# Mutating a minibinder against a helix-turn-helix regulator

The target is a helix-turn-helix transcriptional regulator from Gammaproteobacteria.

Target sequence: MTKLNIIGSQVRALRKSQKLTQEELATKCNLLGFDVSRSTLAKIEAEIRQVTDIELFIIAKALNININQLFII

Starting binder: SLEEEAIKAVLRYDDDPIIDLVADVMEGDGEEEIERKFKEALRMMEERLRAGTGKLKDPEARRLAREAIAAIKRWLASQ

Predicted structure:
Amino acid sequence: MTKLNIIGSQVRALRKSQKLTQEELATKCNLLGFDVSRSTLAKIEAEIRQVTDIELFIIAKALNININQLFII
Amino acid sequence: SLEEEAIKAVLRYDDDPIIDLVADVMEGDGEEEIERKFKEALRMMEERLRAGTGKLKDPEARRLAREAIAAIKRWLASQ
């Protein structure tokens, strides 16, 4: 099975470690300019949706992490 | 895992009410709650395939629904 991104599992892990729901992370991303739904975030976390570099940057900001942490896979 | 494959298959089918059930599984529900949600998702998808309305007029959507049903059934059989 071909992954459409390589960071989704780490996004899920870091989100859960911060006790954030998918809806809450989606809200944080929206406030930062990434108009993402809960359903689309679920697809990103399951690695069945591609992620652009801009979207990845915003996800890292929403999680308040260094973007490099998303690549510890 | 069979759970991850069922989650992915449901997400590919891309039906919001059913995604909400599966997204709760991704939030870390316990085993009994996961089984209940997958059974409910299964029931909803089978009923929609019988009705053949809305997005299920599209053959690709029907294929994705059948794949999700099969993945959920494989997980249920493994319990």
């Amino acid at each position: 099975m071909t992954k459409l991104n390589i960071i989704g599992s780490q996004v899920r892990a870091l989100r859960k470690s911060q006790k954030l729901t998918q809806e809450e992370l989606a809200t944080k991303c929206n406030l930062l300019g990434f108009d993402v739904s809960r359903s689309t975030l679920a697809k990103i976390e399951a690695e069945i949706r591609q992620v652009t570099d801009i979207e990845l940057f915003i996800i890292a900001k929403a999680l308040n992490i260094n973007i490099n942490q998303l690549f510890i896979i | 895992s069979l759970e991850e494959e069922a989650i992915k298959a449901v997400l590919r089918y891309d039906d919001d009410p059913i995604i909400d059930l599966v997204a709760d599984v991704m939030e870390g529900d316990g085993e009994e709650e996961i089984e209940r949600k997958f059974k409910e998702a299964l029931r909803m998808m089978e009923e929609r395939l019988r009705a053949g309305t809305g997005k299920l007029k599209d053959p690709e959507a029907r294929r994705l629904a059948r794949e999700a049903i099969a993945a959920i059934k494989r997980w249920l059989a493994s319990q």

Every structure and effect described here comes from computational prediction, not from measurement.

## A23→L and E27→T

In binder helix 2, A23 rests against target R38, while E27 forms a salt bridge with target R15 and contacts T21 and Q22. The double mutant badly underperforms the starting design in silico. No reliable pose emerges, perhaps because of added bulk, lost charge or both.

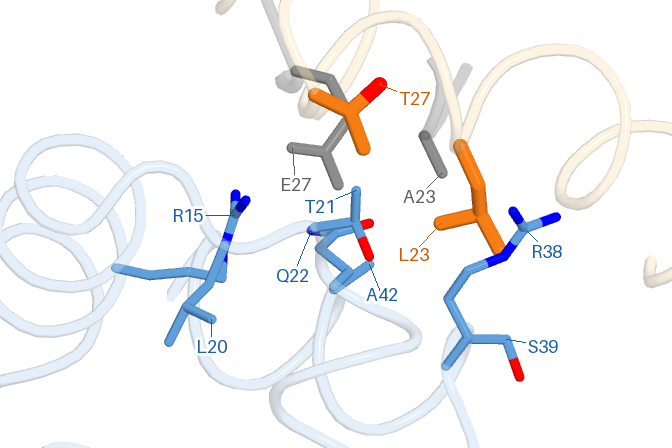
A23→L and E27→T near target R15, Q22 and R38, with old side chains gray, new ones orange and target residues blue. Throughout, dashed lines are the polar contacts of just the one model drawn; the text goes by what most predictions agree on, which may be fewer bonds.

## E27→D

This mutation shortens the side chain that pairs with target R15 but keeps its charge. It outperforms the start by a wide margin and becomes the incumbent, the design on which further mutants are built. D27 keeps the old contacts, including a hydrogen bond to the target's Q22 backbone, and adds a salt bridge to target R38. The shorter acid seems to fit better between the arginines. Elsewhere, binder E3 now pairs with target R12.

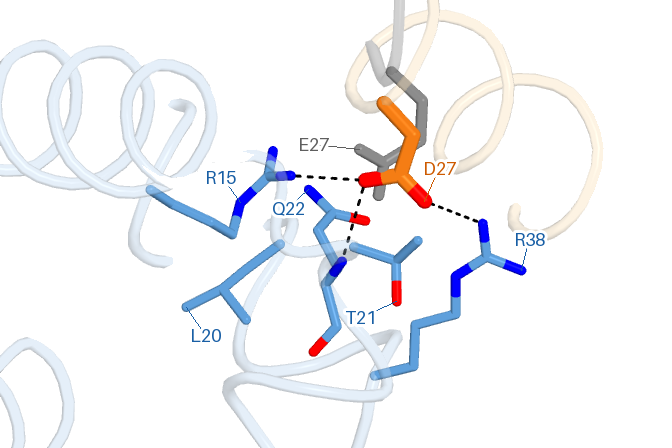
E27→D among target R15, T21, Q22 and R38.

## K8→Y and M26→D

Binder K8 lies against target A46 and I48, and binder M26 nestles among target R12, Q22, A42 and E45. The mutant falls far below the incumbent and cannot be confidently placed. Burying a charge where methionine sat is a plausible cost, though the tyrosine may contribute.

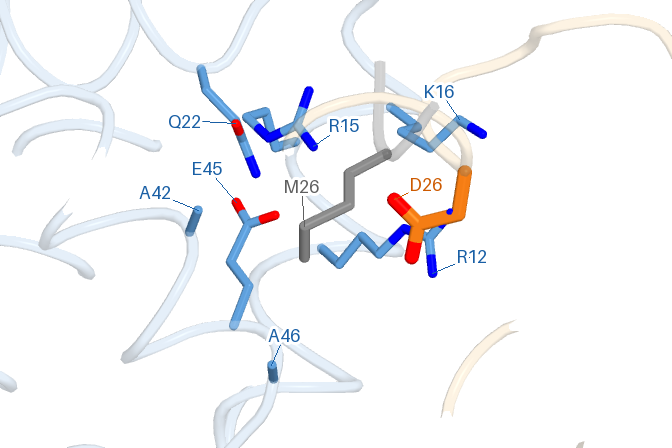
M26→D laid onto the earlier design's pose, near target R12, Q22, A42 and E45.

## E3→D and D14→E

Two binder acids change length: E3, which pairs with target R12, and D14, which pairs with target K43. Together the mutations underperform severely, leaving the pose uncertain. Since charge is conserved, side-chain geometry probably matters at one or both sites.

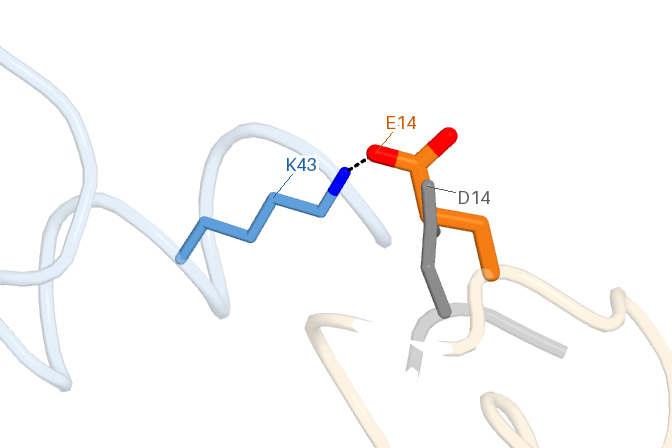
D14→E beside target K43.

## A23→Y

The binder's small A23, next to target R38, becomes a large aromatic. Computed performance drops sharply. The tyrosine touches target R38, S39 and A42 and hydrogen-bonds to the S39 backbone, but binder I19, M26 and D27 each lose some packing. The ring likely makes room for itself at its neighbors' expense.

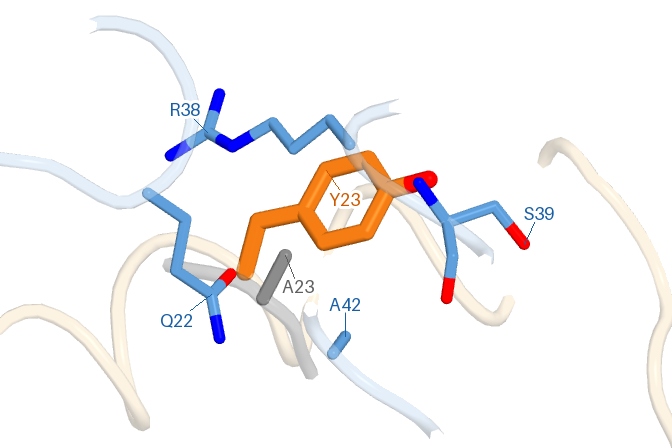
A23→Y with target Q22, R38, S39 and A42.

## M45→L and S78→A

Binder M45 in helix 3 and S78 in helix 4 make no lasting contact with the target. This mutant outperforms the incumbent and replaces it. Both sites stay off the interface, while binder D20 picks up a salt bridge to target R38 and binder G28 loses a backbone hydrogen bond to target K16. A steadier helical fold might be responsible, but neither mutation can be credited alone.

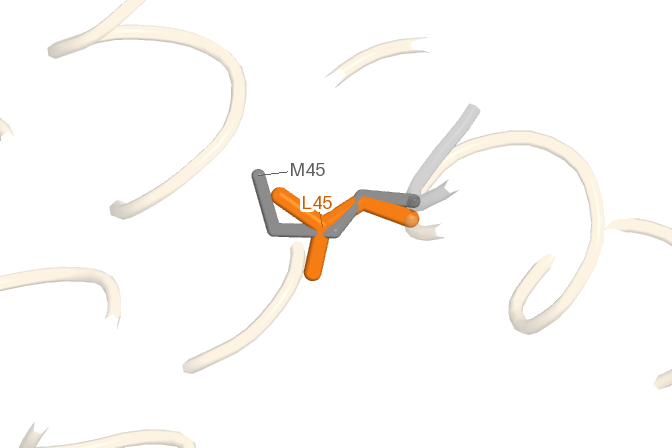
M45→L, with no target residue close enough to draw.

## K8→R and L11→N

In binder helix 1, K8 touches target A46 and I48, and L11 sits against target A42, K43 and I48. The pair underperforms heavily, with no convincing pose. Arginine preserves the charge, so the likelier cause is polar asparagine on a largely nonpolar patch.

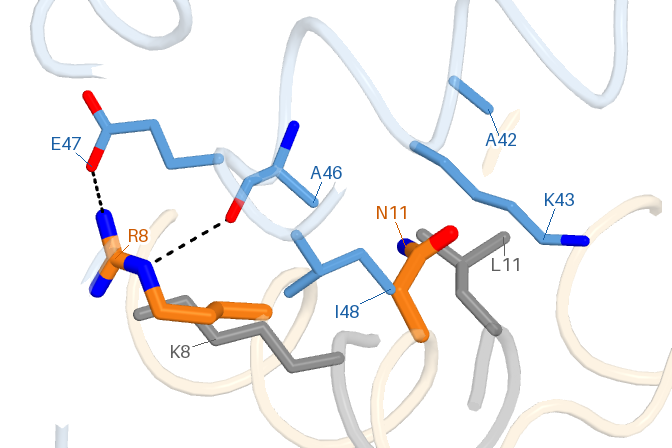
K8→R and L11→N near target A42, K43, A46 and I48.

## E5→R and I7→A

Neither E5 nor I7, also in binder helix 1, consistently touches the target. Mutating them puts the design far behind the incumbent. The new residues stay off the target too, but contacts rearrange elsewhere: binder L11 loses target K43, and binder A23 loses target R38. The mutations may alter how helix 1 supports the binding face.

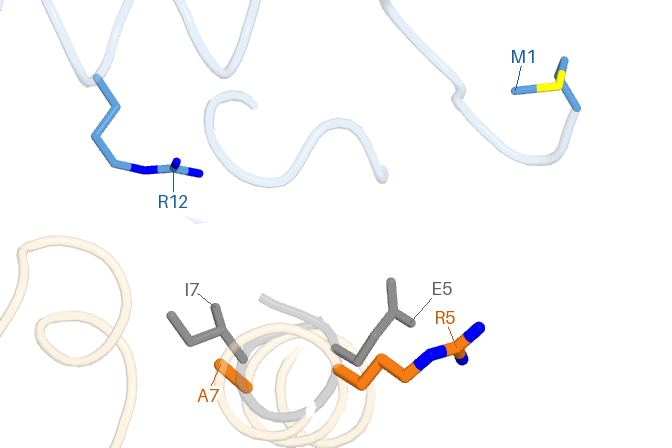
E5→R and I7→A with target M1 and R12.

## I7→L and D27→V

Binder I7 has no regular target partner, whereas D27 bridges target R15 and R38. The mutant greatly underperforms in silico. Its pose shifts, with V27 against target K19 and binder M26 parted from target R12. Losing the acid plausibly removes an anchor, although its effect is not separated from that of I7→L.

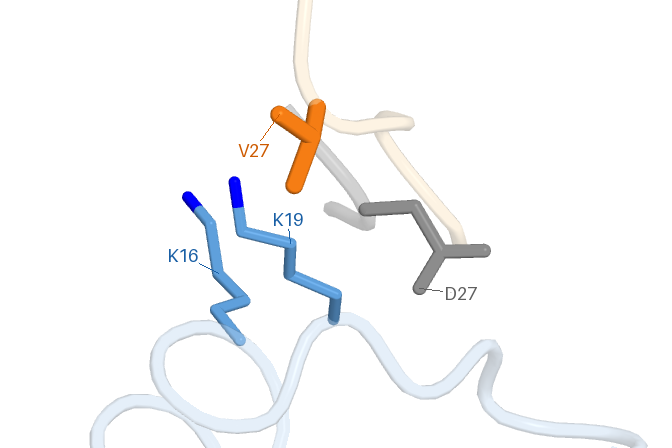
D27→V near target K16 and K19, with the old binder laid onto the new pose.

## D29→A and I72→L

D29 lies in a binder loop and I72 in helix 4, both without persistent target contacts. The combination outperforms the incumbent and is carried forward. Neither new residue engages the target, so the contacts do not explain the gain.

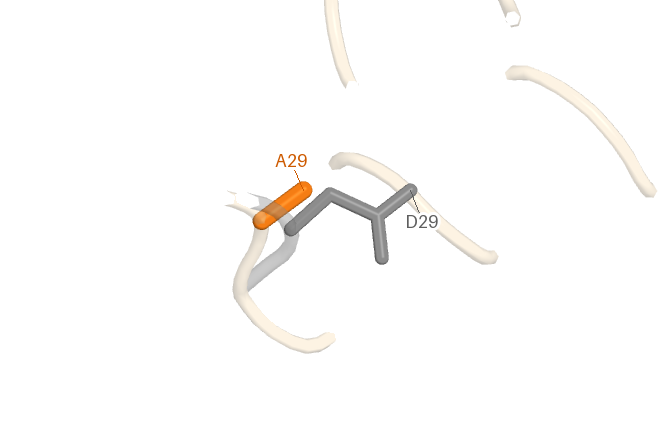
D29→A, with no target residue near enough to show.

## D20→N

Binder D20, salt-bridged to target R38, becomes a neutral amide of similar size. The mutant performs about level with the incumbent, which stays in place. N20 only grazes R38, suggesting that this salt bridge is dispensable, perhaps because binder D24 and D27 also pair with that arginine.

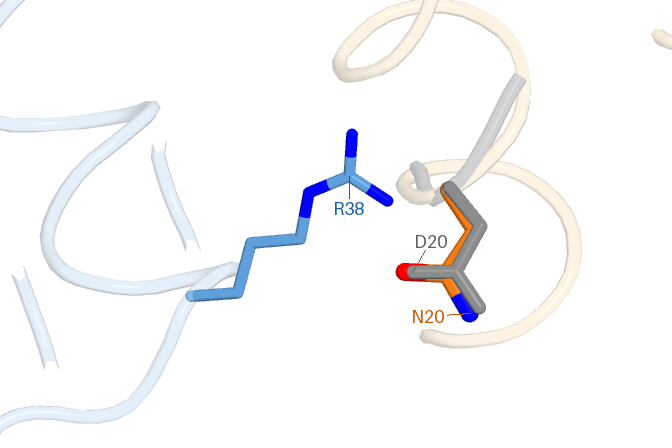
D20→N beside target R38.

## D20→W and D27→Q

Both of these binder acids pair with target R38, and D27 also reaches target R15. Replacing them yields a mutant that underperforms. W20 brushes target R38 and S39, while Q27 keeps its contacts with target T21 and Q22 but cannot form salt bridges. The missing charge at position 27 is a likely cost, with the tryptophan's share unknown.

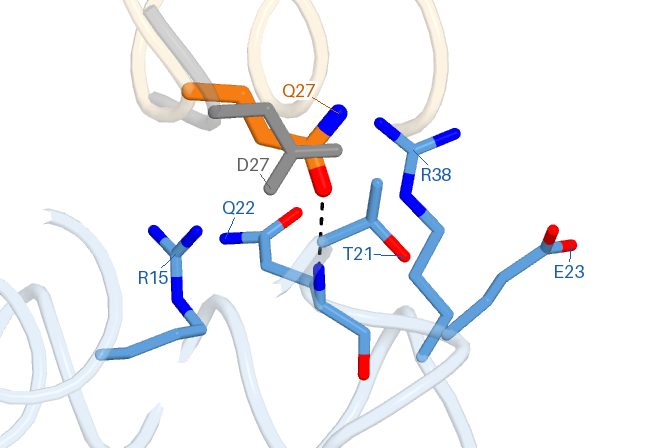
D27→Q among target R15, T21, Q22 and R38.

## D14→E and I19→V

The binder's loop residue D14 pairs with target K43, and its I19 leans on target S39. Lengthening the first and trimming the second underperforms the incumbent. Both keep their partners, so the contacts offer no clear explanation.

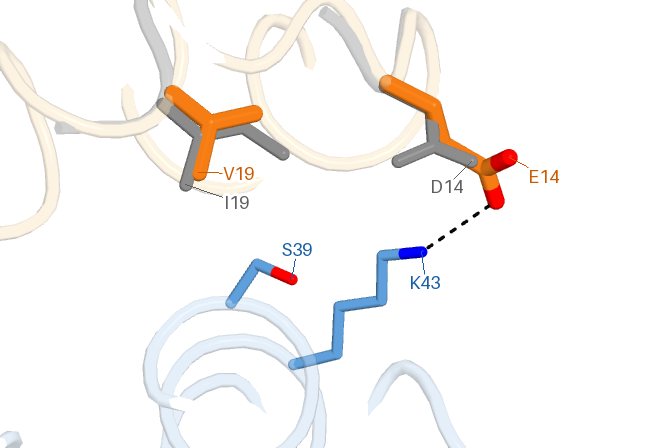
D14→E and I19→V with target S39 and K43.

## D20→W and D24→Y

Aromatics replace binder D20 and D24, each salt-bridged to target R38. The result is a steep fall in silico. W20 lies against R38, but Y24 finds no stable partner. Aromatic packing appears to be a poor substitute for negative charge here.

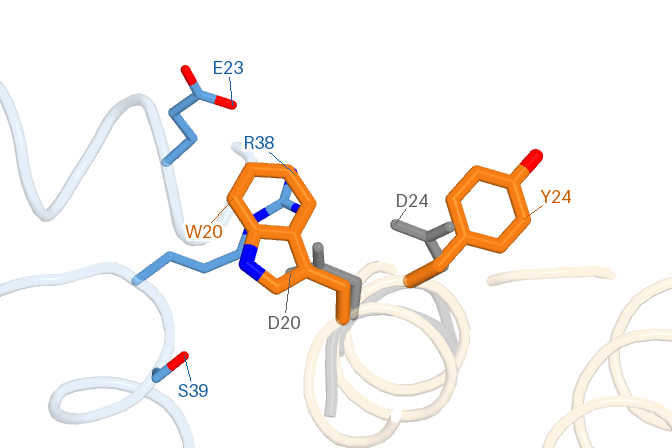
D20→W and D24→Y near target E23, R38 and S39.

## D24→L

Here binder D24 alone, a partner of target R38, becomes hydrophobic. The mutant underperforms. L24 makes no sustained target contact, and binder D27 also loses its salt bridge to R38. D24 may therefore help hold the arginine where D27 can reach it.

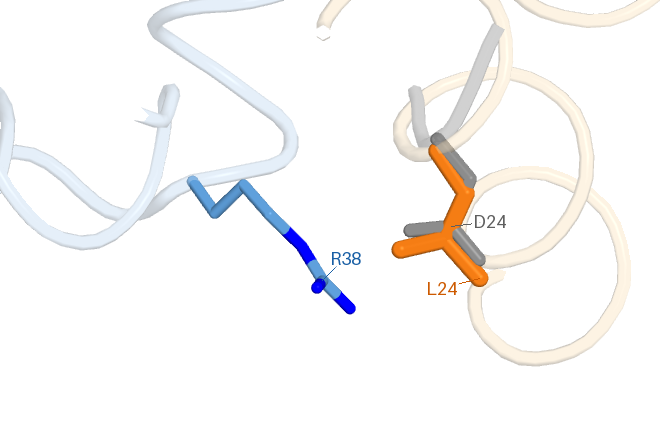
D24→L beside target R38.

## K8→E and M26→Q

Binder K8 contacts target A46 and I48, while the side chain of binder M26 fits against target R12, A42, E45 and A46. The incumbent outperforms this mutant. E8 retains only I48. Q26 hydrogen-bonds to target Q22 and the A42 backbone but gives up much of methionine's packing. The new polar bonds may not repay the packing lost at the two sites.

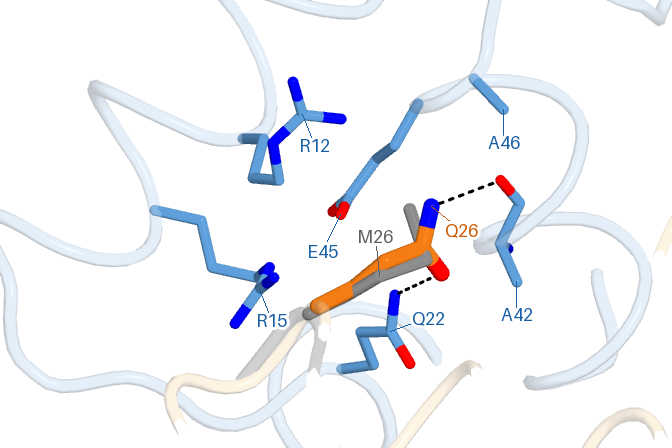
M26→Q among target R12, R15, Q22, A42, E45 and A46.

## L11→W

Binder L11, seated on target A42, K43 and I48, becomes a much larger hydrophobic residue. This mutant underperforms by a large margin, and no dependable pose is found. The site probably lacks room for an indole ring.

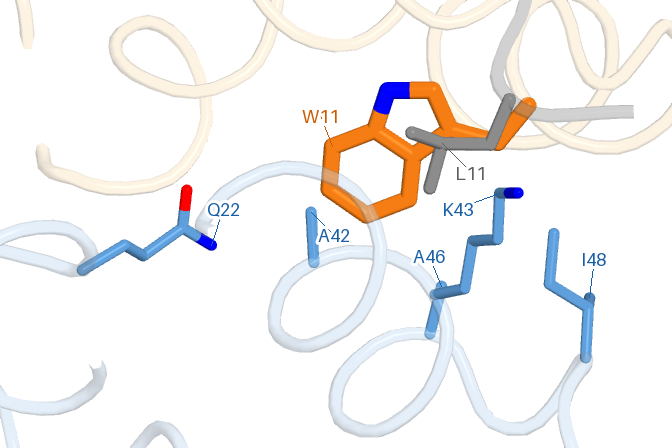
L11→W near target A42, K43, A46 and I48.

## The final design

The best design carries E27→D, D29→A, M45→L, I72→L and S78→A. It far outperforms the start in silico, and its interface is predicted with confidence.

Final sequence: SLEEEAIKAVLRYDDDPIIDLVADVMDGAGEEEIERKFKEALRMLEERLRAGTGKLKDPEARRLAREAIAALKRWLAAQ

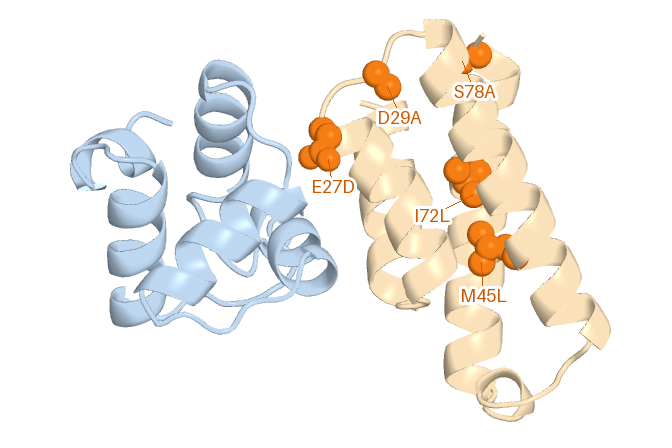
The final complex, with the target pale blue, the binder pale orange and side chains that differ from the start as orange spheres.

## What this target wants from a binder

The predictions favor short acids facing target R15 and R38. Aspartate at binder position 27 reaches both arginines and the target's Q22 backbone, and aspartate at 24 appears to support it. Position 20 is more forgiving and accepts asparagine.

They also favor nonpolar side chains of matched size: binder A23 against target R38, L11 on the patch around target A42 and I48, and M26 between target R12 and A42. Around these, the best design keeps binder E3 and D14 paired with target R12 and K43, binder K8 and R12 against target I48, and binder I19 against target S39.

The clearest things to avoid are large aromatics at binder positions 11 and 23 and loss of the acid at 24. Neutral residues at 27, polar ones at 11 or 26, and a longer acid at 14 also fare poorly, though only paired mutations test them. Residues off the interface deserve attention too, since changing them moves predicted performance in both directions.